# Editing a nanobody against a ribosomal subunit interface protein

The target is a ribosomal subunit interface protein from Candidatus Curtissbacteria.

Target sequence: MKVSITAIHLKEFPKAKEYAQSKIESLAKYHPHLEAVNVRLIGKKSHRGQEQDYYCELIIHIPKHRIEILDSERAINKAIDKAIERAKKTLVRYKEKGISKKHKAAIRAKTVRRI

Starting nanobody, numbered sequentially along the chain: QVQLQESGGGLVQAGGSLRLSCAAAGRTDKLHFMGWFRQAPGKEREFVGTMILLRDTTYYADSVKGRFIISRDNAKNTVYLQMNSLKPEDTAVYYCAAGRVFFDSDGEYDYWGQGTQVTVSS

Computed backbone of the complex, before any changes:
């Protein structure tokens, strides 16, 4: 699994990078063929400059597919946590859909041979 | 928490154009992706295209690339689908979808509109 972590307008990137790295490594348990995970950690002031928002963008490459996740929070580690949790759920659902599609395809192939 | 309403569907001759609109209302501050899916009778719902709202970046299915253009109006929380050079195989119910995940297949989107019919006659 290839990992790339970059930042935009983020003062504490070294610490946030370390946190994101550890969380991304946990994704490998959820899909055996993760090809790459690209992470962008983004700091952005609100339109009126009242608050700083933090974004975590994940681009997840699996064979033949791309998953993109973008979450935001008031703290970068919280944005990372939300994005990673969403990625885990998405990978679990993708794995379950793949099993269901193979099962349905096997049934259709069996039916066609009998007709 | 979010309502999506499509509009602009109708009947058009092959080679013609239509523009669909998707207006978002409610708690839209956490939407990061807004896009379009379509479903023809007897077929699975298929991805058409999406916009990443943070970057104004667009992605399209191969079957519509170069013919369809996604744009938006930030002031109105509205995303558009400009459909050009329409073909009879573009006939479908078109759905707006929005959320925090983009999946280049049929993915899981948080919110869906009720759909608008597009019919392309030869």
């Amino acid at each position: 699994m290839k990992v790339s972590i970059t930042a935009i307008h983020l003062k504490e990137f070294p610490k946030a990078k370390e946190y994101a790295q550890s969380k991304i490594e946990s994704l490998a348990k959820y899909h055996p063929h993760l090809e790459a995970v690209n992470v962008r950690l983004i700091g952005k002031k609100s339109h009126r400059g009242q608050e700083q928002d933090y974004y975590c963008e994940l681009i997840i490459h699996i064979p033949k597919h791309r998953i993109e996740i973008l979450d935001s929070e008031r703290a970068i580690n919280k944005a990372i946590d939300k994005a990673i949790e969403r990625a885990k759920k998405t990978l679990v659902r993708y794995k379950e859909k793949g099993i269901s599609k193979k099962h349905k395809a096997a049934i259709r192939a069996k039916t066609v041979r009998r007709i | 928490q979010v309502q999506l309403q499509e509009s602009g569907g109708g009947l058009v001759q092959a080679g013609g154009s239509l523009r669909l609109s998707c207006a978002a209302a409610g708690r839209t501050d956490k939407l990061h992706f807004m896009g379009w899916f379509r479903q023809a009778p007897g077929k699975e719902r298929e991805f058409v295209g999406t916009m990443i709202l943070l970057r104004d970046t667009t992605y399209y299915a191969d079957s519509v690339k170069g013919r369809f253009i996604i744009s938006r109006d930030n002031a109105k929380n509205t995303v558009y689908l400009q459909m050009n050079s329409l073909k009879p195989e573009d006939t479908a119910v078109y759905y707006c979808a929005a959320g925090r995940v983009f999946f280049d297949s049929d993915g899981e989107y948080d919110y869906w509109g009720q759909g608008t019919q597009v019919t392309v006659s030869s």

The structures and binding effects described here, however plausible, are only predictions.

## Trial 1: Y59→R/F102→W

Introducing Y59→R/F102→W is predicted to raise binding to the target. In CDR2, Y59 hydrogen-bonds to target R66 and rests against it; arginine instead forms a salt bridge with target E68, though it sits near the like-charged R66. In CDR3, W102 keeps the backbone hydrogen bond to target E68, and its larger ring reaches R66 too. Either edit could be responsible, and the pair becomes the working design.

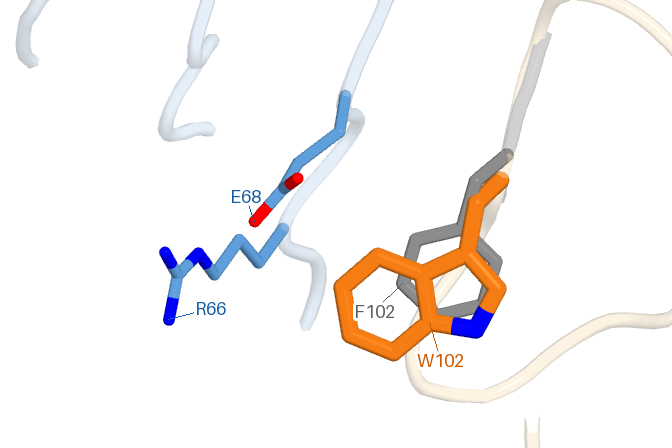
F102→W beside target R66 and E68, with the old side chain gray, the new one orange and target residues blue. Each close-up shows one of several predicted models, with close polar atoms joined by dashes; only those that persist from model to model count as bonds in the text.

## Trial 2: I52→N/R100→K/W102→Q/G107→D

I52→N/R100→K/W102→Q/G107→D is expected to render the binder far more potent than the working design. In CDR2, I52 only grazes the target, whereas asparagine hydrogen-bonds to target E57 and E68, a natural fit for these acidic groups. D107 adds a salt bridge to target K97. K100 preserves the salt bridge to target D71, and Q102 gives up the ring's packing but keeps the backbone bond. The pose also shifts, so no single edit can take the credit. All four carry forward.

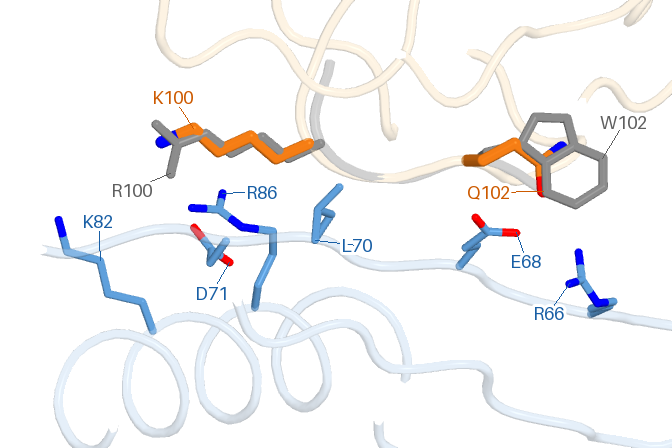
R100→K and W102→Q near target R66, E68, L70, D71 and R86.

## Trial 3: F33→L/L54→T/F103→R/D107→L

Relative to the working design, F33→L/L54→T/F103→R/D107→L makes a far poorer predicted binder, with no reliable placement on the target. The edits replace three hydrophobic contacts: F33 in CDR1 against target E68, I69 and L70; L54 against target Y55 and L70; and F103 against target H65, I67 and Y94. The acid that pairs with target K97 also goes. The combined loss may be too much, and the edits are discarded.

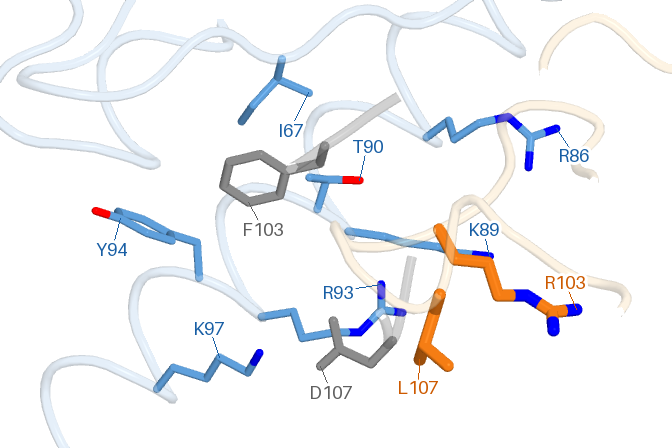
F103→R and D107→L, laid onto the earlier pose, near target I67, R93, Y94 and K97.

## Trial 4: L54→F/R59→H/D104→S/D107→G

If the binder is edited by L54→F/R59→H/D104→S/D107→G, it is predicted to bind less strongly. F54 extends leucine's contacts to target I42, and S104 finds a hydrogen bond to target Y94. However, H59 loses arginine's bond to the backbone of target R66, and G107 cannot pair with target K97. The pose shifts, and the backbone bond to target L70 passes from binder K100 to V101. The new contacts apparently do not compensate, so the working design stands.

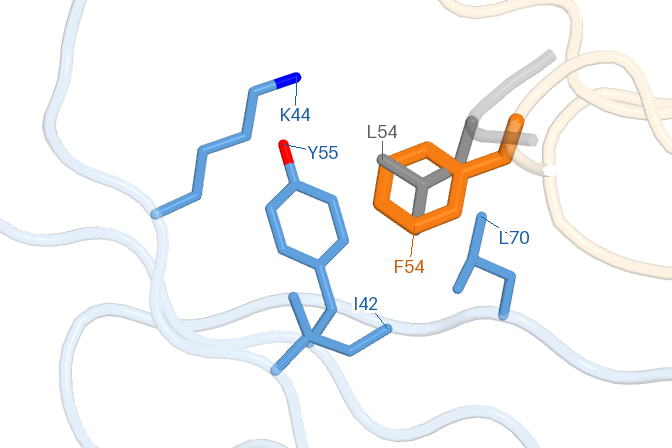
L54→F among target I42, K44, Y55 and L70.

## Trial 5: K30→T/R55→E/Q102→P/F103→V

Applied to the working design, K30→T/R55→E/Q102→P/F103→V strongly disfavors predicted binding and leaves the pose uncertain. K30 has little contact to lose, but R55→E turns the partner of target E57 into a like charge. Proline has no backbone NH and could disturb the pairing of position 102 with target E68, while valine has less reach than F103. Any of these could contribute, and none is kept.

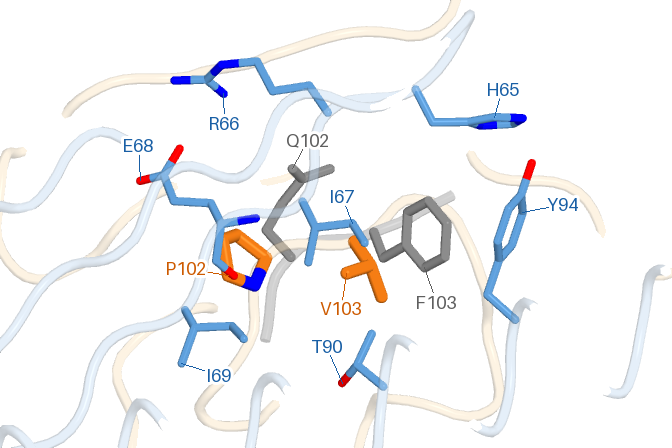
Q102→P and F103→V, laid onto the earlier pose, near target H65, I67, E68 and Y94.

## Trial 6: R55→S/E108→R

If R55→S/E108→R were made, predicted binding would be severely compromised. Serine loses the salt bridge to target E57 and makes no lasting contact. E108 pairs with R93 and hydrogen-bonds to T90 on the target's helix; arginine gives up both interactions and puts a positive charge against R93. Losing two charge pairs likely explains the drop, and the variant is set aside.

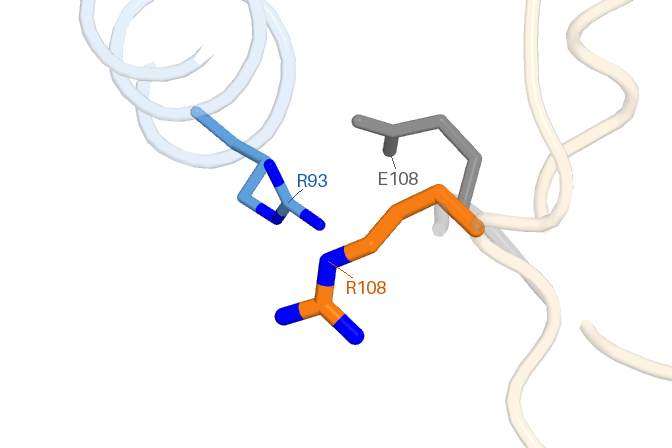
E108→R beside target R93, with the old binder laid onto the new pose.

## Trial 7: K100→P

Introducing K100→P is predicted to lower binding sharply. Proline retains the backbone bond to target L70 and the contact with target R86, but loses the salt bridge to target D71. Binder N52 also lets go of target E68. This single edit suggests that pairing with D71 is worth a positive charge near R86, although proline's rigidity may contribute. Lysine stays.

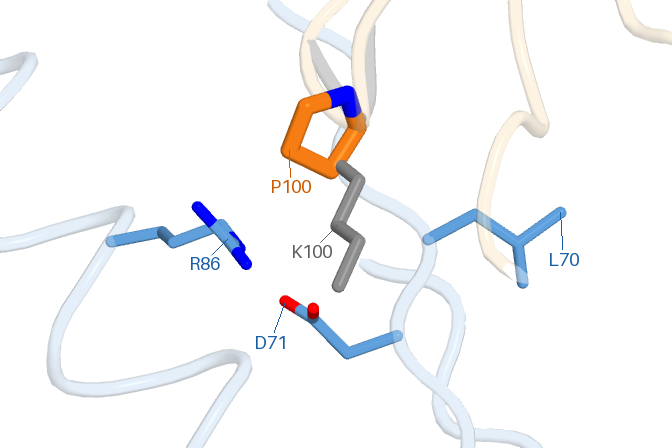
K100→P beside target L70, D71 and R86.

## Trial 8: F103→L

F103→L is expected to leave the binder far less potent than the working design. Leucine still lies against target I67 and Y94, but exchanges target H65 for T90. Binder R59 and E108 also lose hydrogen bonds to the target. Hydrophobic character alone is evidently insufficient here; the branched side chain may seat the loop differently. The edit is dropped.

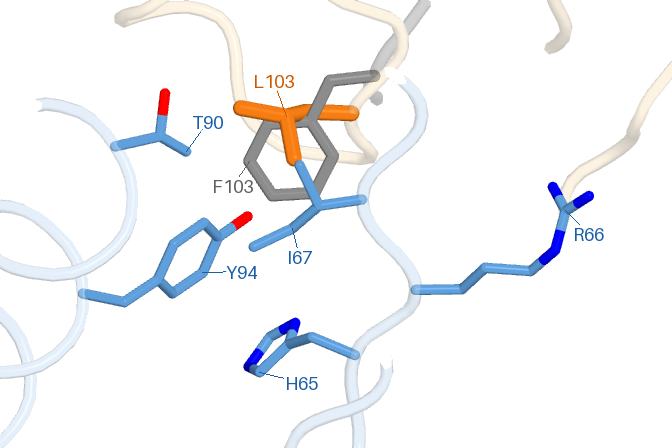
F103→L among target H65, R66, I67, T90 and Y94.

## Trial 9: K30→R/L54→I/R59→I/D107→Q

Relative to the working design, K30→R/L54→I/R59→I/D107→Q gives a much poorer binder in the model. R30 gains a hydrogen bond to target S72, but I54 loses target Y55 and hardly reaches L70, perhaps because it branches closer to the backbone than leucine. I59 only brushes target R66, and Q107 trades the salt bridge with target K97 for a backbone hydrogen bond involving target R93. The thinner interface probably accounts for the loss, and nothing carries forward.

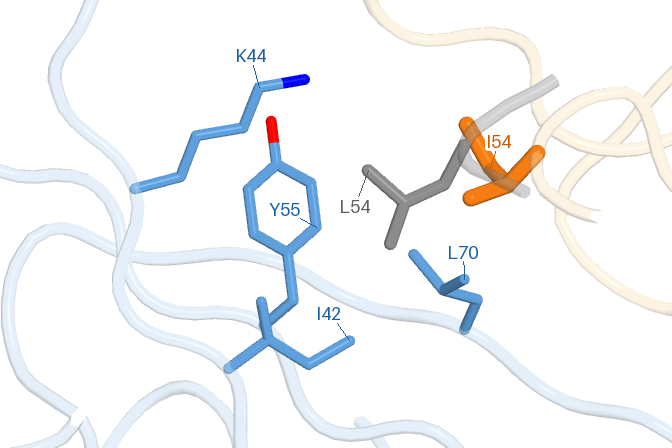
L54→I among target I42, K44, Y55 and L70.

## Trial 10: R55→Q/K100→G/F103→L/D107→E

With R55→Q/K100→G/F103→L/D107→E, the binder is predicted to bind much less strongly. E107 preserves the salt bridge to target K97, and Q55 hydrogen-bonds to target R40, but the salt bridges to target E57 and D71 vanish. Since F103→L is already costly alone, the effects of the other edits are hard to judge. The working design is unchanged.

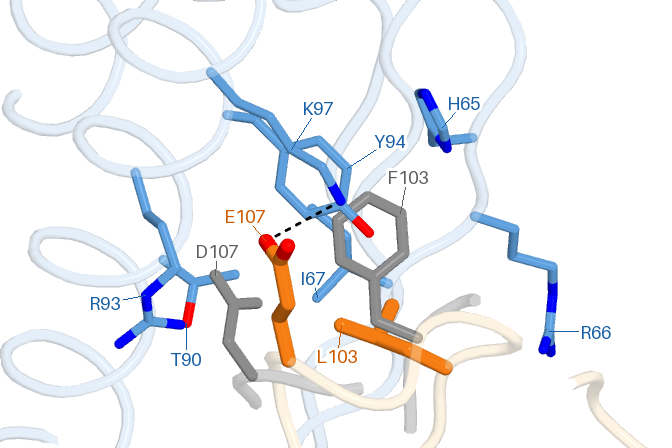
F103→L and D107→E near target H65, I67, Y94 and K97.

## Trial 11: N52→K/D107→N

Applied to the working design, N52→K/D107→N heavily disfavors computed binding. Lysine converts asparagine's hydrogen bonds with target E57 and E68 into salt bridges, but approaches the positive target R66. Neutral N107 scarcely reaches target K97. The pose shifts, and binder R59, S105 and E108 lose hydrogen bonds. New salt bridges may not pay when the rest of the interface has to move, and both edits are discarded.

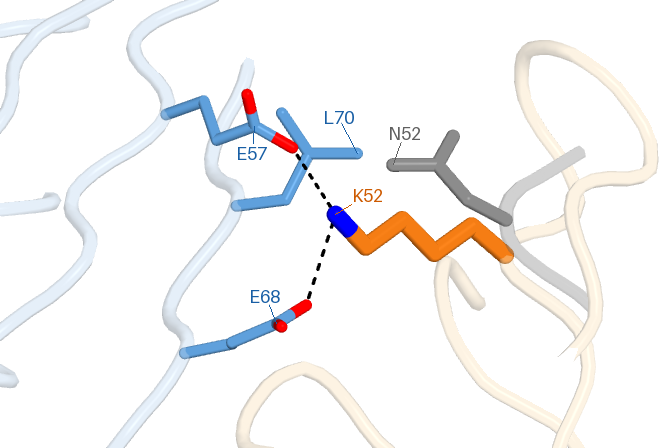
N52→K beside target E57, E68 and L70.

## Trial 12: D106→P

If D106→P were made, the model suggests that binding would be improved. Neither residue holds a lasting contact with the target, and binder R59 even loses its bond to the backbone of target R66, so contacts do not explain the gain. Proline may steady CDR3 in a suitable shape. It joins the working design.

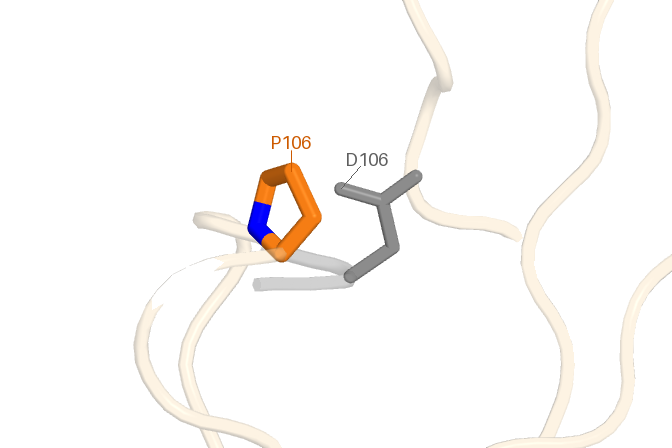
D106→P, with no target residue close enough to be drawn.

## Trial 13: L31→V/R59→Y/F103→S/D107→G

Introducing L31→V/R59→Y/F103→S/D107→G is predicted to raise binding. Position 31 stays out of steady contact, while Y59 replaces a like-charge encounter with packing against target R66. S103 loses target H65 but still touches I67 and Y94, now hydrogen-bonding to the latter. Binder D104 and S105 also gain bonds to target Y94, and Q102 gains one to target R66.

Small, polar serine may allow a network that leucine does not, offsetting the salt bridge to target K97 lost with D107, though its own effect is not isolated. All four edits are adopted.

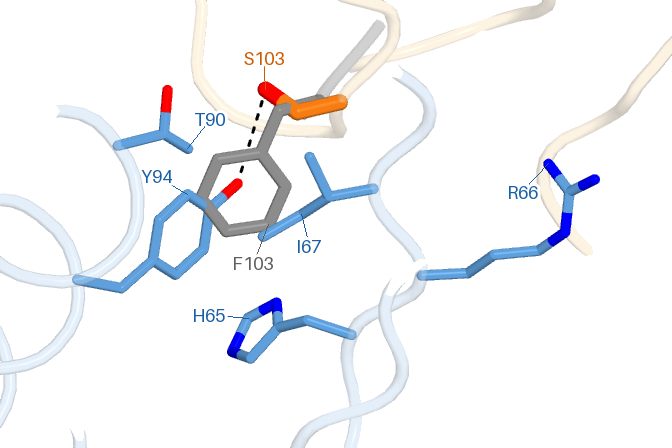
F103→S among target H65, R66, I67, T90 and Y94.

## Trial 14: K100→W/V101→N

K100→W/V101→N is expected to render the binder far less potent than the working design. Tryptophan still lies against target R86, but loses both the salt bridge to target D71 and the backbone bond to target L70. N101 keeps valine's contacts with target I69 and R86, yet places a polar amide against the hydrophobic I69. Either change could hurt, and neither is kept.

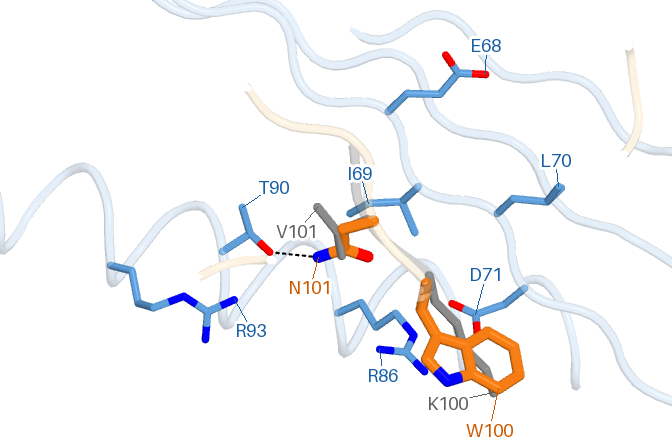
K100→W and V101→N near target I69, L70, D71 and R86.

## Trial 15: N52→M/L54→F

Relative to the working design, N52→M/L54→F makes a much poorer predicted binder. Methionine touches target E57, E68 and L70 but loses asparagine's hydrogen bonds to the two acids. F54 adds target I42 and K44 to leucine's contacts. The extra packing seems a poor exchange for satisfying those charged groups, so the pair is dropped.

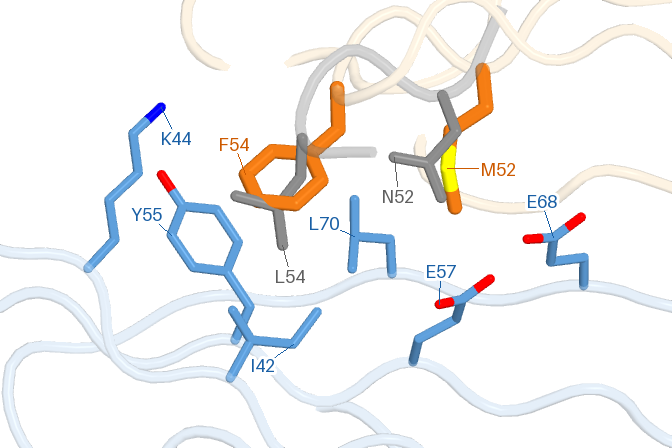
N52→M and L54→F near target I42, K44, Y55, E57, E68 and L70.

## Trial 16: Y59→N/D104→N

If edited by Y59→N/D104→N, the binder is predicted to bind less strongly. N59 hardly reaches target R66, which tyrosine's ring rests against. N104 loses aspartate's hydrogen bonds to target H65 and Y94, and binder Q102 and S105 each lose a bond too. This fits a network in which the contacts support one another. The working design stands.

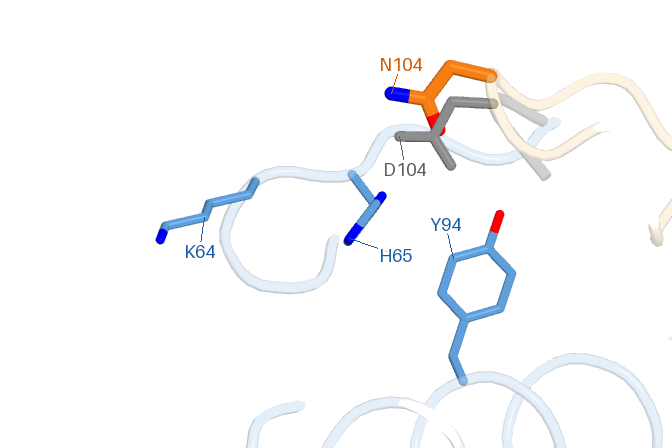
D104→N near target K64, H65 and Y94.

## Trial 17: S103→G

Applied to the working design, S103→G disfavors predicted binding. Glycine loses serine's packing against target I67 and Y94 and its hydrogen bond to Y94, and may also loosen the loop. Smallness alone therefore seems insufficient at this position. Serine stays.

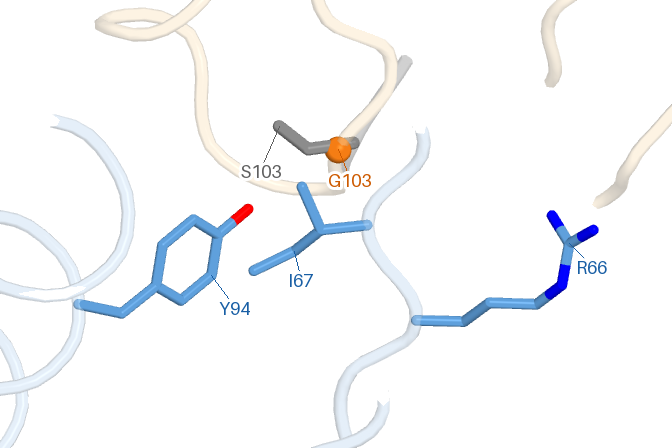
S103→G beside target R66, I67 and Y94.

## Trial 18: V101→I

If V101→I were made, predicted binding would be essentially untouched. Isoleucine contacts target I69 and R86 just as valine does, suggesting that the site accepts an extra carbon without rewarding it. Valine is retained.

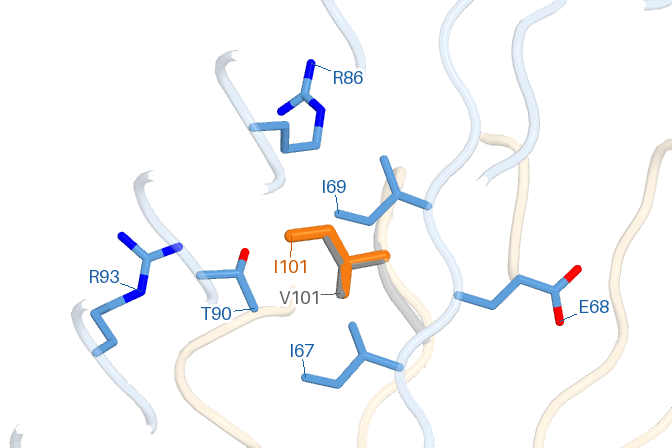
V101→I near target I67, I69, R86 and T90.

## The final design

The best design comes from trial 13 and is predicted to bind far better than the start, with a confidently modelled interface. Its net edits are L31→V/I52→N/R100→K/F102→Q/F103→S/D106→P; positions 59 and 107 are back to their starting residues.

Final sequence: QVQLQESGGGLVQAGGSLRLSCAAAGRTDKVHFMGWFRQAPGKEREFVGTMNLLRDTTYYADSVKGRFIISRDNAKNTVYLQMNSLKPEDTAVYYCAAGKVQSDSPGEYDYWGQGTQVTVSS

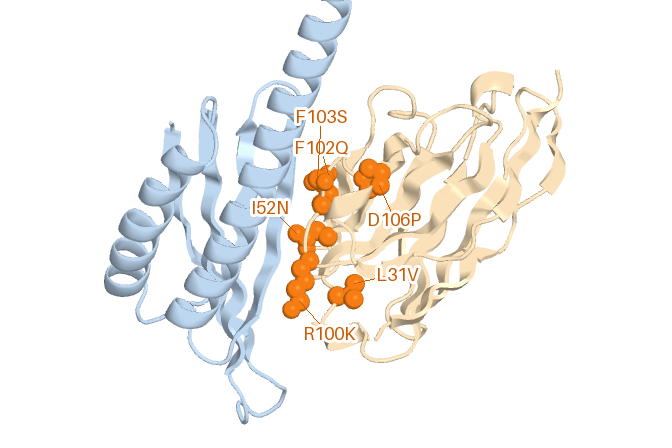
The final complex, with the target pale blue, the binder pale orange and side chains that differ from the start as orange spheres.

## What this target wants from a binder

The predictions favor a CDR3 that pairs with the target's strand, through backbone bonds from binder positions 100 and 102 to target L70 and E68. They favor a positive side chain at 100 for target D71, and valine or isoleucine at 101 against target I69.

Further along CDR3, the preferred design uses S103, D104 and S105 to hydrogen-bond to target Y94, and an acidic E108 to pair with target R93. Proline at 106 helps predicted binding without steady contact, while an acid at 107 appears optional.

In CDR1 and CDR2, the favored arrangement places H32, F33 and L54 against target L70, a compact polar N52 at target E57 and E68, a positive R55 at target E57, and Y59 against target R66. These preferences are less certain, because the positions are edited only in combination or, for H32, not at all.

The predictions argue against removing the charge at 100, placing leucine or glycine at 103, giving up the salt bridges at 55 and 108 together, and trading established hydrogen bonds for bulk.